# Reshaping a nanobody against a MoaD/ThiS family protein

The surface this nanobody covers is a largely nonpolar patch of strands, bordered by an acidic loop and a C-terminal tail ending in two glycines. It belongs to a MoaD/ThiS family protein from Thermoprotei.

Target sequence: MTLIKFYGYYREKIGENSIEVRGAYTLQELLEKLKEELKEKKEILFEDGKLKRNILLAVNDDLVSLDNIAEVYISDKDTVSIMPLPSGG

Starting nanobody: QVQLQESGGGLVQAGGSLRLSCAASGTSLIPILDGWYRQAPGKEREFVATITSRGYTEYADSVKGRFTISRDNAKNTVYLQMNSLKPEDTAVYYCAVLLSVSRYTAYWGQGTQVTVSS

This is the structural model for those sequences.
């Protein structure tokens, strides 16, 4: 299972520190499964079926481009982090 | 102790250009994310541009094609090249960095004023 961790505002609004997802081989597949898992809470992260552009997305310690998610491969040993952009105060 | 210092702000006529710099000190780490944000009087601080340690950039729609973010890792400095400036670009510009995913804490500069006259 791939571990998805939520930070800051997203952790607070979703009400979970993390969610485990299996059967995804790319970030795009992982995010589609996450959307299904979140049900009505998906609007916290998704807009028009796509991840919101102000989200920081990381695999382990590496931030990834939201334009590359179909090309980013993941394993059951990876941690995917969902973080807000820094807010100025 | 990480410290950020912005420079390069000032008064410029519409259509002009400015280059902002943000020098980081107190760390030898290359941030996973550098960003520029701005706040106009009476408005919320808004995202302008970000660059990741791998070089991926993102821009607010209002600045795409006019602004360019870049980074000099040897100087631990991030830049914002602002071209074709408009009066609505008038704001205090702040830089911010994230050093790591596991310790999700942003460090902020004190800001530099950019004023674009019509």
């Amino acid at each position: 299972m791939t571990l998805i961790k939520f930070y800051g505002y997203y952790r607070e609004k979703i009400g979970e520190n993390s969610i485990e997802v299996r059967g995804a081989y790319t970030l795009q597949e992982l995010l589609e499964k996450l959307k299904e898992e979140l049900k009505e809470k998906k609007e916290i992260l998704f807009e028009d079926g796509k991840l919101k552009r102000n989200i920081l997305l990381a695999v382990n310690d590496d931030l990834v481009s939201l334009d590359n998610i179909a090309e980013v491969y993941i394993s059951d040993k990876d941690t995917v982090s969902i973080m807000p952009l820094p807010s100025g105060g | 102790q990480v410290q950020l210092q912005e420079s390069g702000g000032g008064l410029v006529q519409a259509g002009g250009s400015l280059r902002l710099s943000c020098a980081a000190s107190g760390t030898s780490l290359i941030p996973i994310l550098d960003g520029w944000y701005r706040q106009a009087p009476g408005k919320e601080r808004e995202f302008v541009a970000t660059i990741t340690s791998r070089g991926y950039t993102e821009y607010a729609d209002s600045v795409k094609g006019r602004f360019t973010i870049s980074r000099d890792n040897a100087k631990n400095t991030v830049y914002l090249q602002m071209n074709s400036l408009k009066p609505e670009d008038t704001a205090v510009y702040y830089c911010a960095v994230l050093l790591s995913v596991s310790r999700y804490t942003a460090y902020w500069g004190q800001g530099t004023q950019v004023t674009v006259s019509s």

All structures here are predicted, and every outcome is computed from the modelled interface rather than measured. Numbering runs sequentially along each chain, without an antibody scheme, and residues are the binder's unless marked as the target's.

At the start, I32, L33 and T52 gather around target L63, while R54 pairs with target D62. Y37, L98, A106 and W108 surround target P86 in the tail, and V101 and Y104 rest on target M83.

## T52Y

As a result of T52Y, much predicted affinity is lost. The CDR2 threonine sits against target L63, but with tyrosine the binder has no reliable placement, so there are no new contacts to explain the loss.

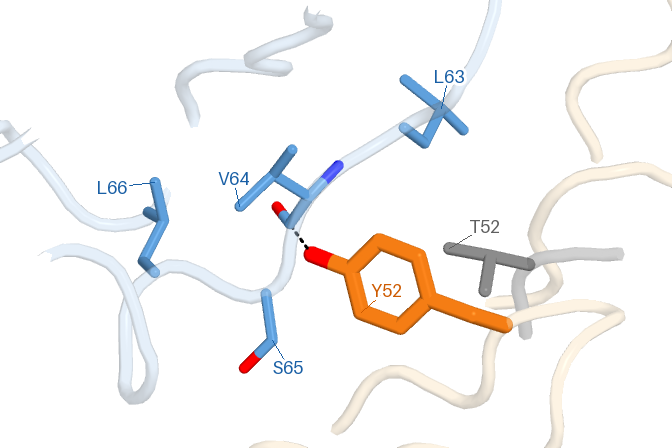
T52Y, with the old side chain gray, the new one orange, and target L63, V64, S65 and L66 blue. Dashes in these pictures mark polar contacts in a single prediction; the discussion ignores those that don't recur across predictions.

## V101N

In the V101N variant, the modelled hold on the target is weaker. Valine in CDR3 lies against target D61 and M83, whereas asparagine finds no lasting partner, probably because an amide suits the methionine poorly. S100 and Y104 gain hydrogen bonds to target D61, but Y104 loses its bond to the target P84 backbone, Y56 leaves target S65, and E58 loses its salt bridge to target R53.

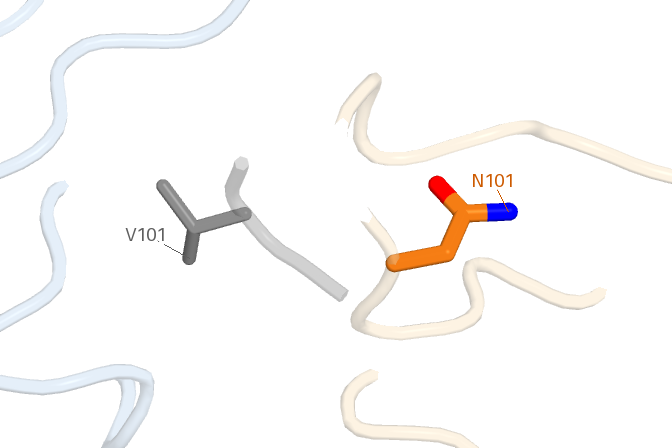
V101N, with the old binder laid onto the new pose and no target residue near enough to draw.

## I32V and S53R

Relative to the starting design, I32V with S53R strengthens the predicted association. Position 32 keeps its contact with target L63. Serine 53 has no stable partner, while arginine forms salt bridges with target D61 and D62 and a hydrogen bond to the backbone of that D61. Charge complementarity is a plausible explanation, though the replacements are not tested apart. Both carry forward.

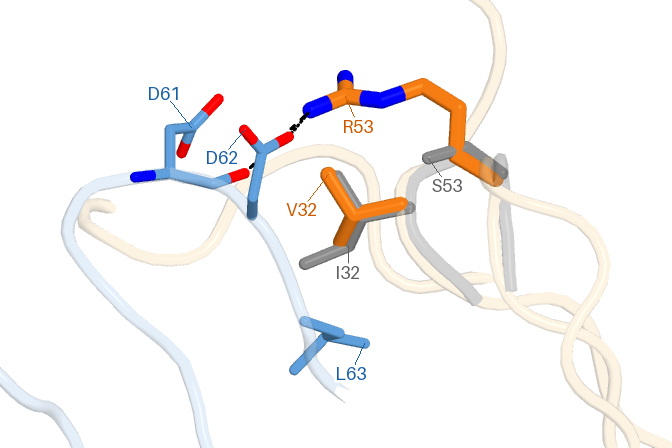
I32V and S53R with target D61, D62 and L63.

## L33Y, T52W and L98I

The prediction for L33Y, T52W and L98I is improved binding, and all three are kept. Y33 reaches target P86 as well as target L56 and L63. W52 extends from target L63 to V64 and S65, and I98 settles on target P86, where leucine only grazed target L56. A96 also meets target P86, while F47 leaves target L85.

Broader packing probably helps, but this variant cannot apportion the credit. It does show that position 52 can hold a large ring in this setting, so bulk alone is a poor explanation for T52Y.

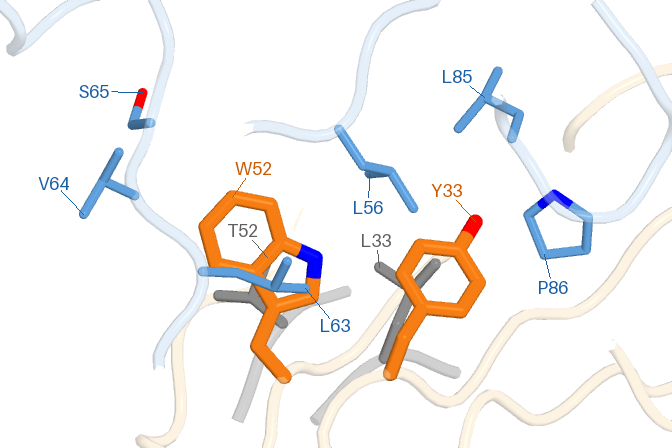
L33Y and T52W with target L56, L63, V64, S65, L85 and P86.

## R53H, R54Y and Y56N

With R53H, R54Y and Y56N, predicted affinity falls sharply. The arginines had paired with target D61 and D62, and Y56 had rested on target S65; now no dependable pose emerges. Removing positive charge opposite an acidic loop is a likely cause, although Y56N may contribute.

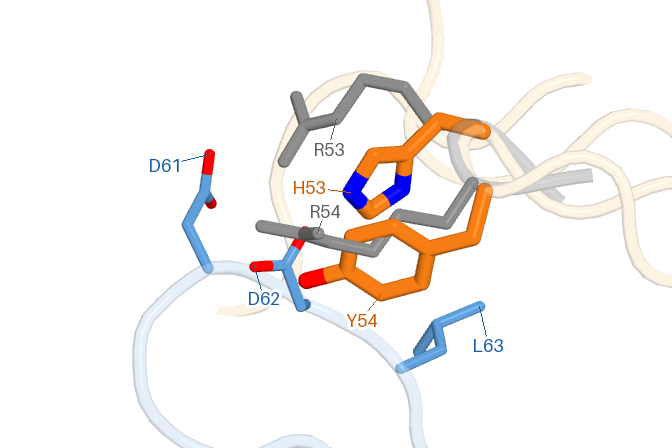
R53H and R54Y, laid onto the earlier design's pose, with target D61, D62 and L63.

## Y104P

In the Y104P variant, the computed hold is stronger, and proline carries forward. It keeps the tyrosine's packing against target Y7 and M83 but gives up target P84, including the backbone hydrogen bond. The contacts alone do not explain the gain. Proline restricts the backbone, so it may steady CDR3 in a suitable shape.

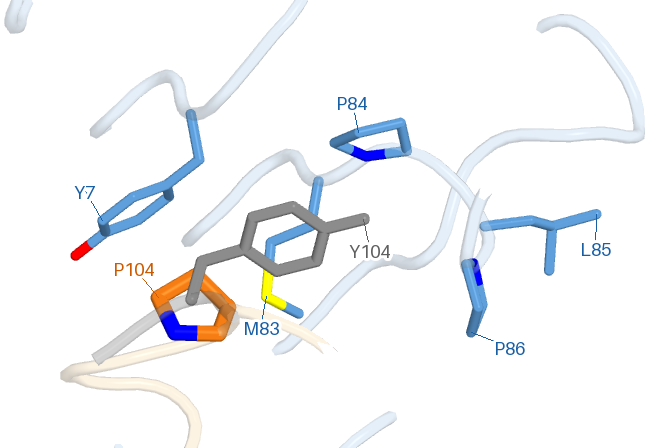
Y104P with target Y7, M83, P84, L85 and P86.

## Y33Q and P104Q

Relative to the best design so far, Y33Q with P104Q greatly weakens the predicted association. The binder can no longer be placed with confidence. Flexible amides presumably substitute poorly for the rings that covered target L56, L63 and P86 at one site and target Y7 and M83 at the other.

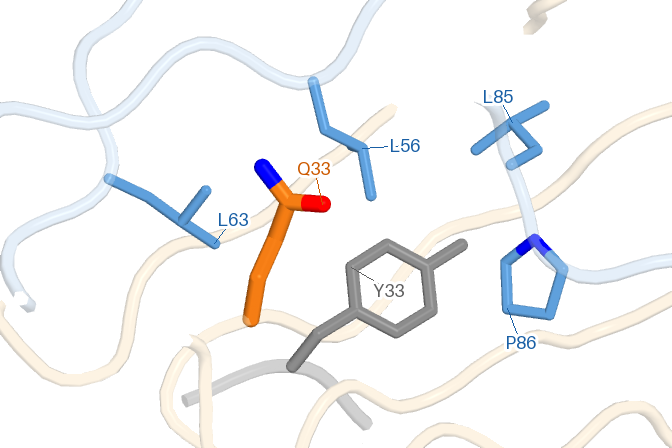
Y33Q with target L56, L63, L85 and P86.

## Y33F and A96F

Modelling Y33F with A96F gives severely impaired binding. Yet F33 keeps the tyrosine's partners and adds target L85, F96 presses on target P86 where alanine only brushed it, and Y37 gains a hydrogen bond to that proline's backbone. These added contacts do not account for the loss; the missing hydroxyl or crowding at 96 might.

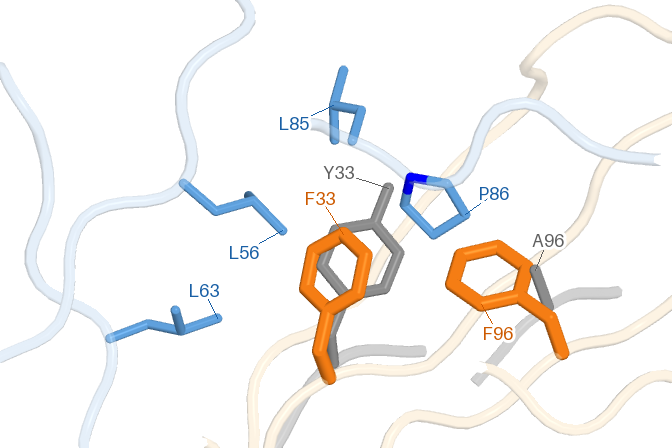
Y33F and A96F with target L56, L63, L85 and P86.

## V32I, Y33L and S102A

As a result of V32I, Y33L and S102A, predicted affinity drops. I32 sits more firmly on target L63 than valine does, L33 retains target L56, L63 and P86, and position 102 still just skims target Y7. The smaller side chain at 33 may cover the same partners less fully.

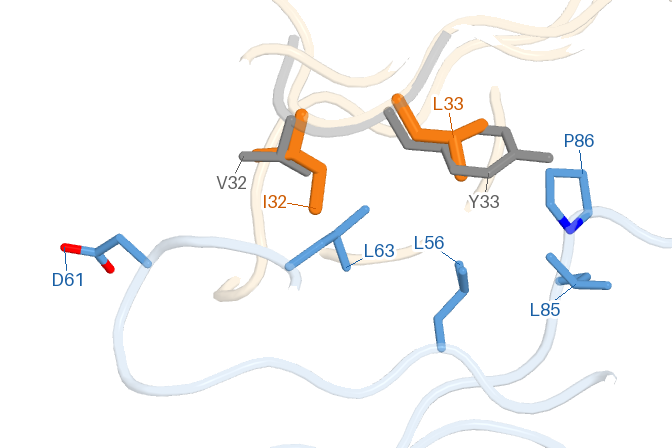
Y33L and V32I with target L56, D61, L63, L85 and P86.

## S28T

In the S28T variant, the modelled hold is essentially unchanged. Neither side chain at this CDR1 position engages the target consistently, and serine stays.

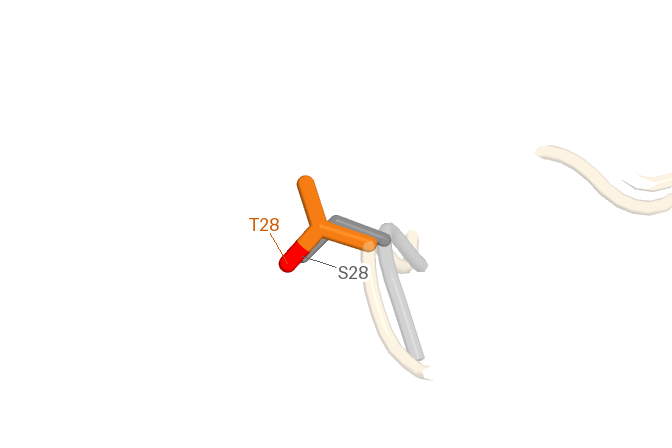
S28T, with no target residue near enough to draw.

## Y56F and P104M

Against the best design so far, Y56F with P104M weakens the computed association greatly. Y56 had lain against target S65 and P104 against target Y7 and M83, but the variant has no trustworthy pose. Either the lost hydroxyl or a looser CDR3 could be responsible.

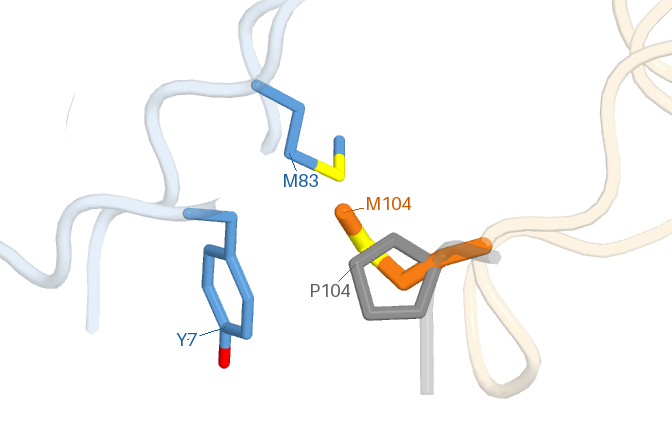
P104M with target Y7 and M83.

## Y56F and I98D

The prediction for Y56F with I98D is much poorer binding. The contacts with target S65 and P86 give way to an uncertain placement. Aspartate would put a charge where isoleucine meets the proline ring, which is probably costly, although Y56F cannot be cleared.

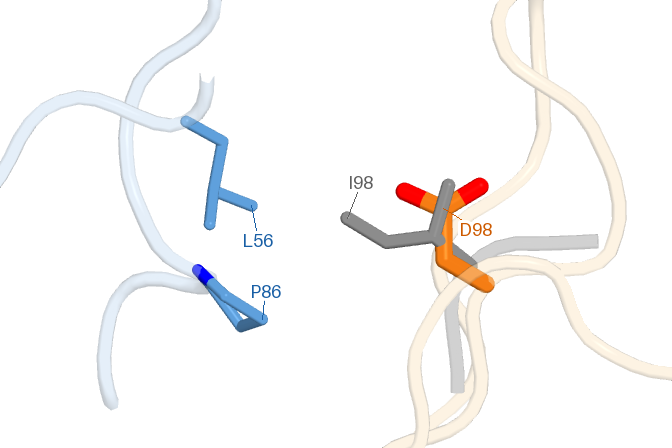
I98D, laid onto the earlier design's pose, with target L56 and P86.

## R53K and P104K

With R53K and P104K, a large part of the predicted affinity is lost. K53 keeps the charge but loses both the salt bridge to target D62 and the hydrogen bond to the target D61 backbone, suggesting that arginine's reach and geometry matter. K104 still meets target Y7 and M83, but lacks proline's rigidity and may share the blame.

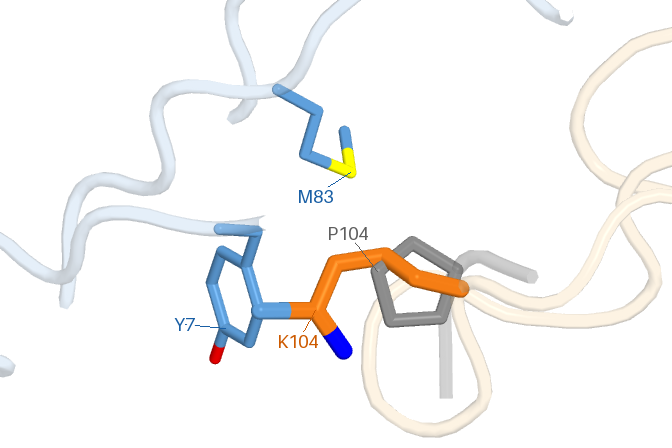
P104K with target Y7 and M83.

## Y33L

In the Y33L variant, the computed hold is weaker. Both side chains touch target L56, L63 and P86, so tyrosine's advantage presumably lies in how well it fits them. This isolates a contribution from Y33, and could account for the loss when Y33L accompanies V32I and S102A.

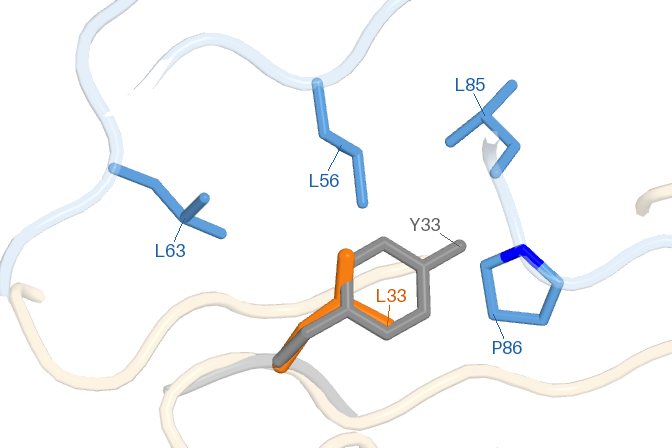
Y33L with target L56, L63, L85 and P86.

## Y33L, W52T and R53S

Relative to the best design so far, Y33L, W52T and R53S sharply weaken the predicted association. L33 keeps the same partners, but T52 retains only target L63, S53 lets go of target D61 and D62, and R54 stops packing against target D62. New contacts from V32, Y37 and F47, to target L63, P86 and L85 respectively, do not compensate. The loss exceeds that of Y33L alone, implying that W52, R53 or both contribute.

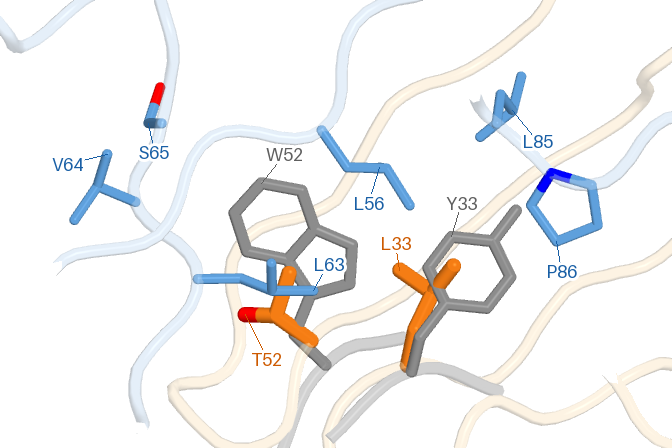
Y33L and W52T with target L56, L63, V64, S65, L85 and P86.

## R103Q

Modelling R103Q gives about the same binding. Neither residue has a lasting target contact, which probably explains why this charge is dispensable. Arginine stays.

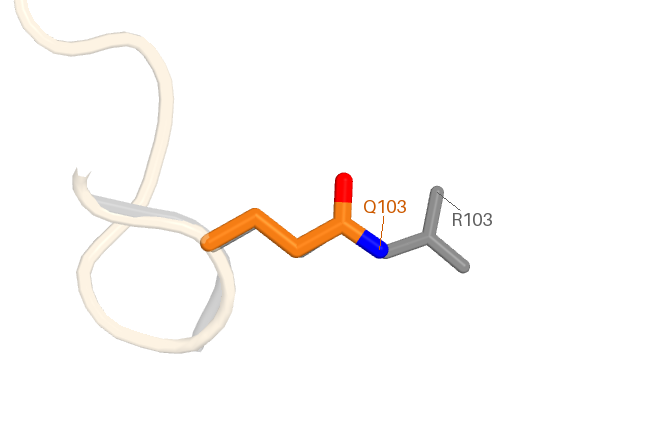
R103Q, with no target residue near enough to draw.

## Y56W and I98D

As a result of Y56W and I98D, predicted affinity falls steeply. The old residues met target S65 and P86, while the new pair yields no convincing pose. Both variants carrying D98 fare badly, which points toward the aspartate, but both also alter position 56.

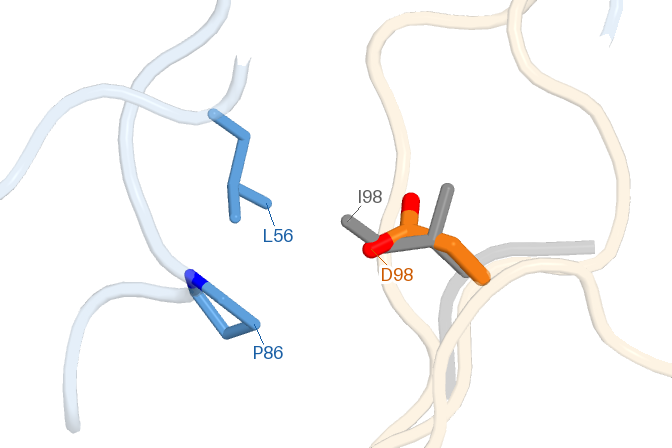
I98D, laid onto the earlier design's pose, with target L56 and P86.

## Y33T and S102M

In the variant with Y33T and S102M, the modelled hold is far weaker. T33 loses target L56 and P86 and scarcely reaches target L63, though V32 now sits against that leucine. M102 only brushes target Y7, as serine did, along with target D61. Uncovering the nonpolar patch at 33 seems the likelier cause.

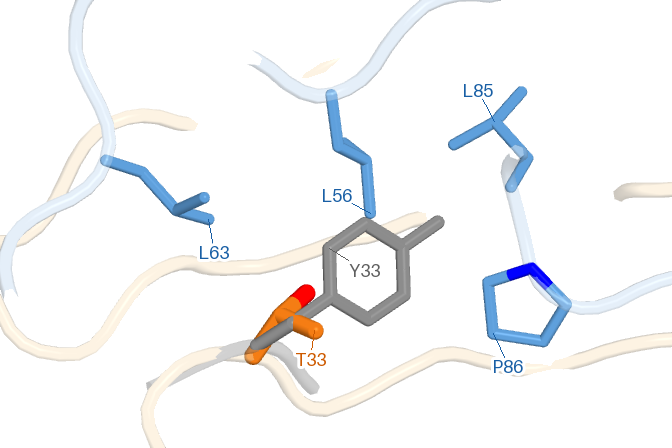
Y33T with target L56, L63, L85 and P86.

## The design with I32V, L33Y, T52W, S53R, L98I and Y104P

The best design overall carries these six replacements. It is predicted to bind far better than the start, with a confidently modelled interface.

Final sequence: QVQLQESGGGLVQAGGSLRLSCAASGTSLIPVYDGWYRQAPGKEREFVATIWRRGYTEYADSVKGRFTISRDNAKNTVYLQMNSLKPEDTAVYYCAVILSVSRPTAYWGQGTQVTVSS

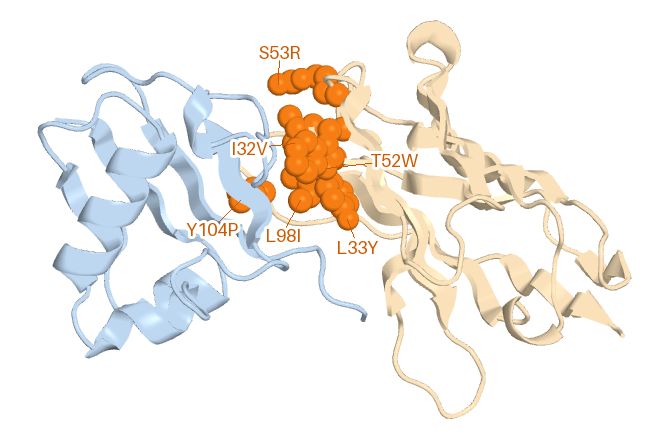
The whole final complex, with the target pale blue, the binder pale orange and the side chains that differ from the start as orange spheres.

The predictions favor broad packing around target L63: tyrosine at 33, spanning target L56, L63 and P86, and tryptophan at 52, extending to target V64 and S65 alongside Y56. Opposite target D61 and D62, they favor arginines at 53 and 54. Target M83 is best matched by compact nonpolar residues, valine at 101 and proline at 104. Along the tail, Y37, I98, A106 and W108 enclose target P86 and R45 meets target G88, although of these only position 98 is varied.

The predictions argue against shrinking Y33, putting asparagine at 101 or introducing T52Y on its own. On evidence from combined replacements, they also disfavor losing the CDR2 arginines, a charge at 98, flexible side chains at 104, and phenylalanines at both 33 and 96. The replacements at 28 and 103, which make no consistent target contact, offer no predicted benefit.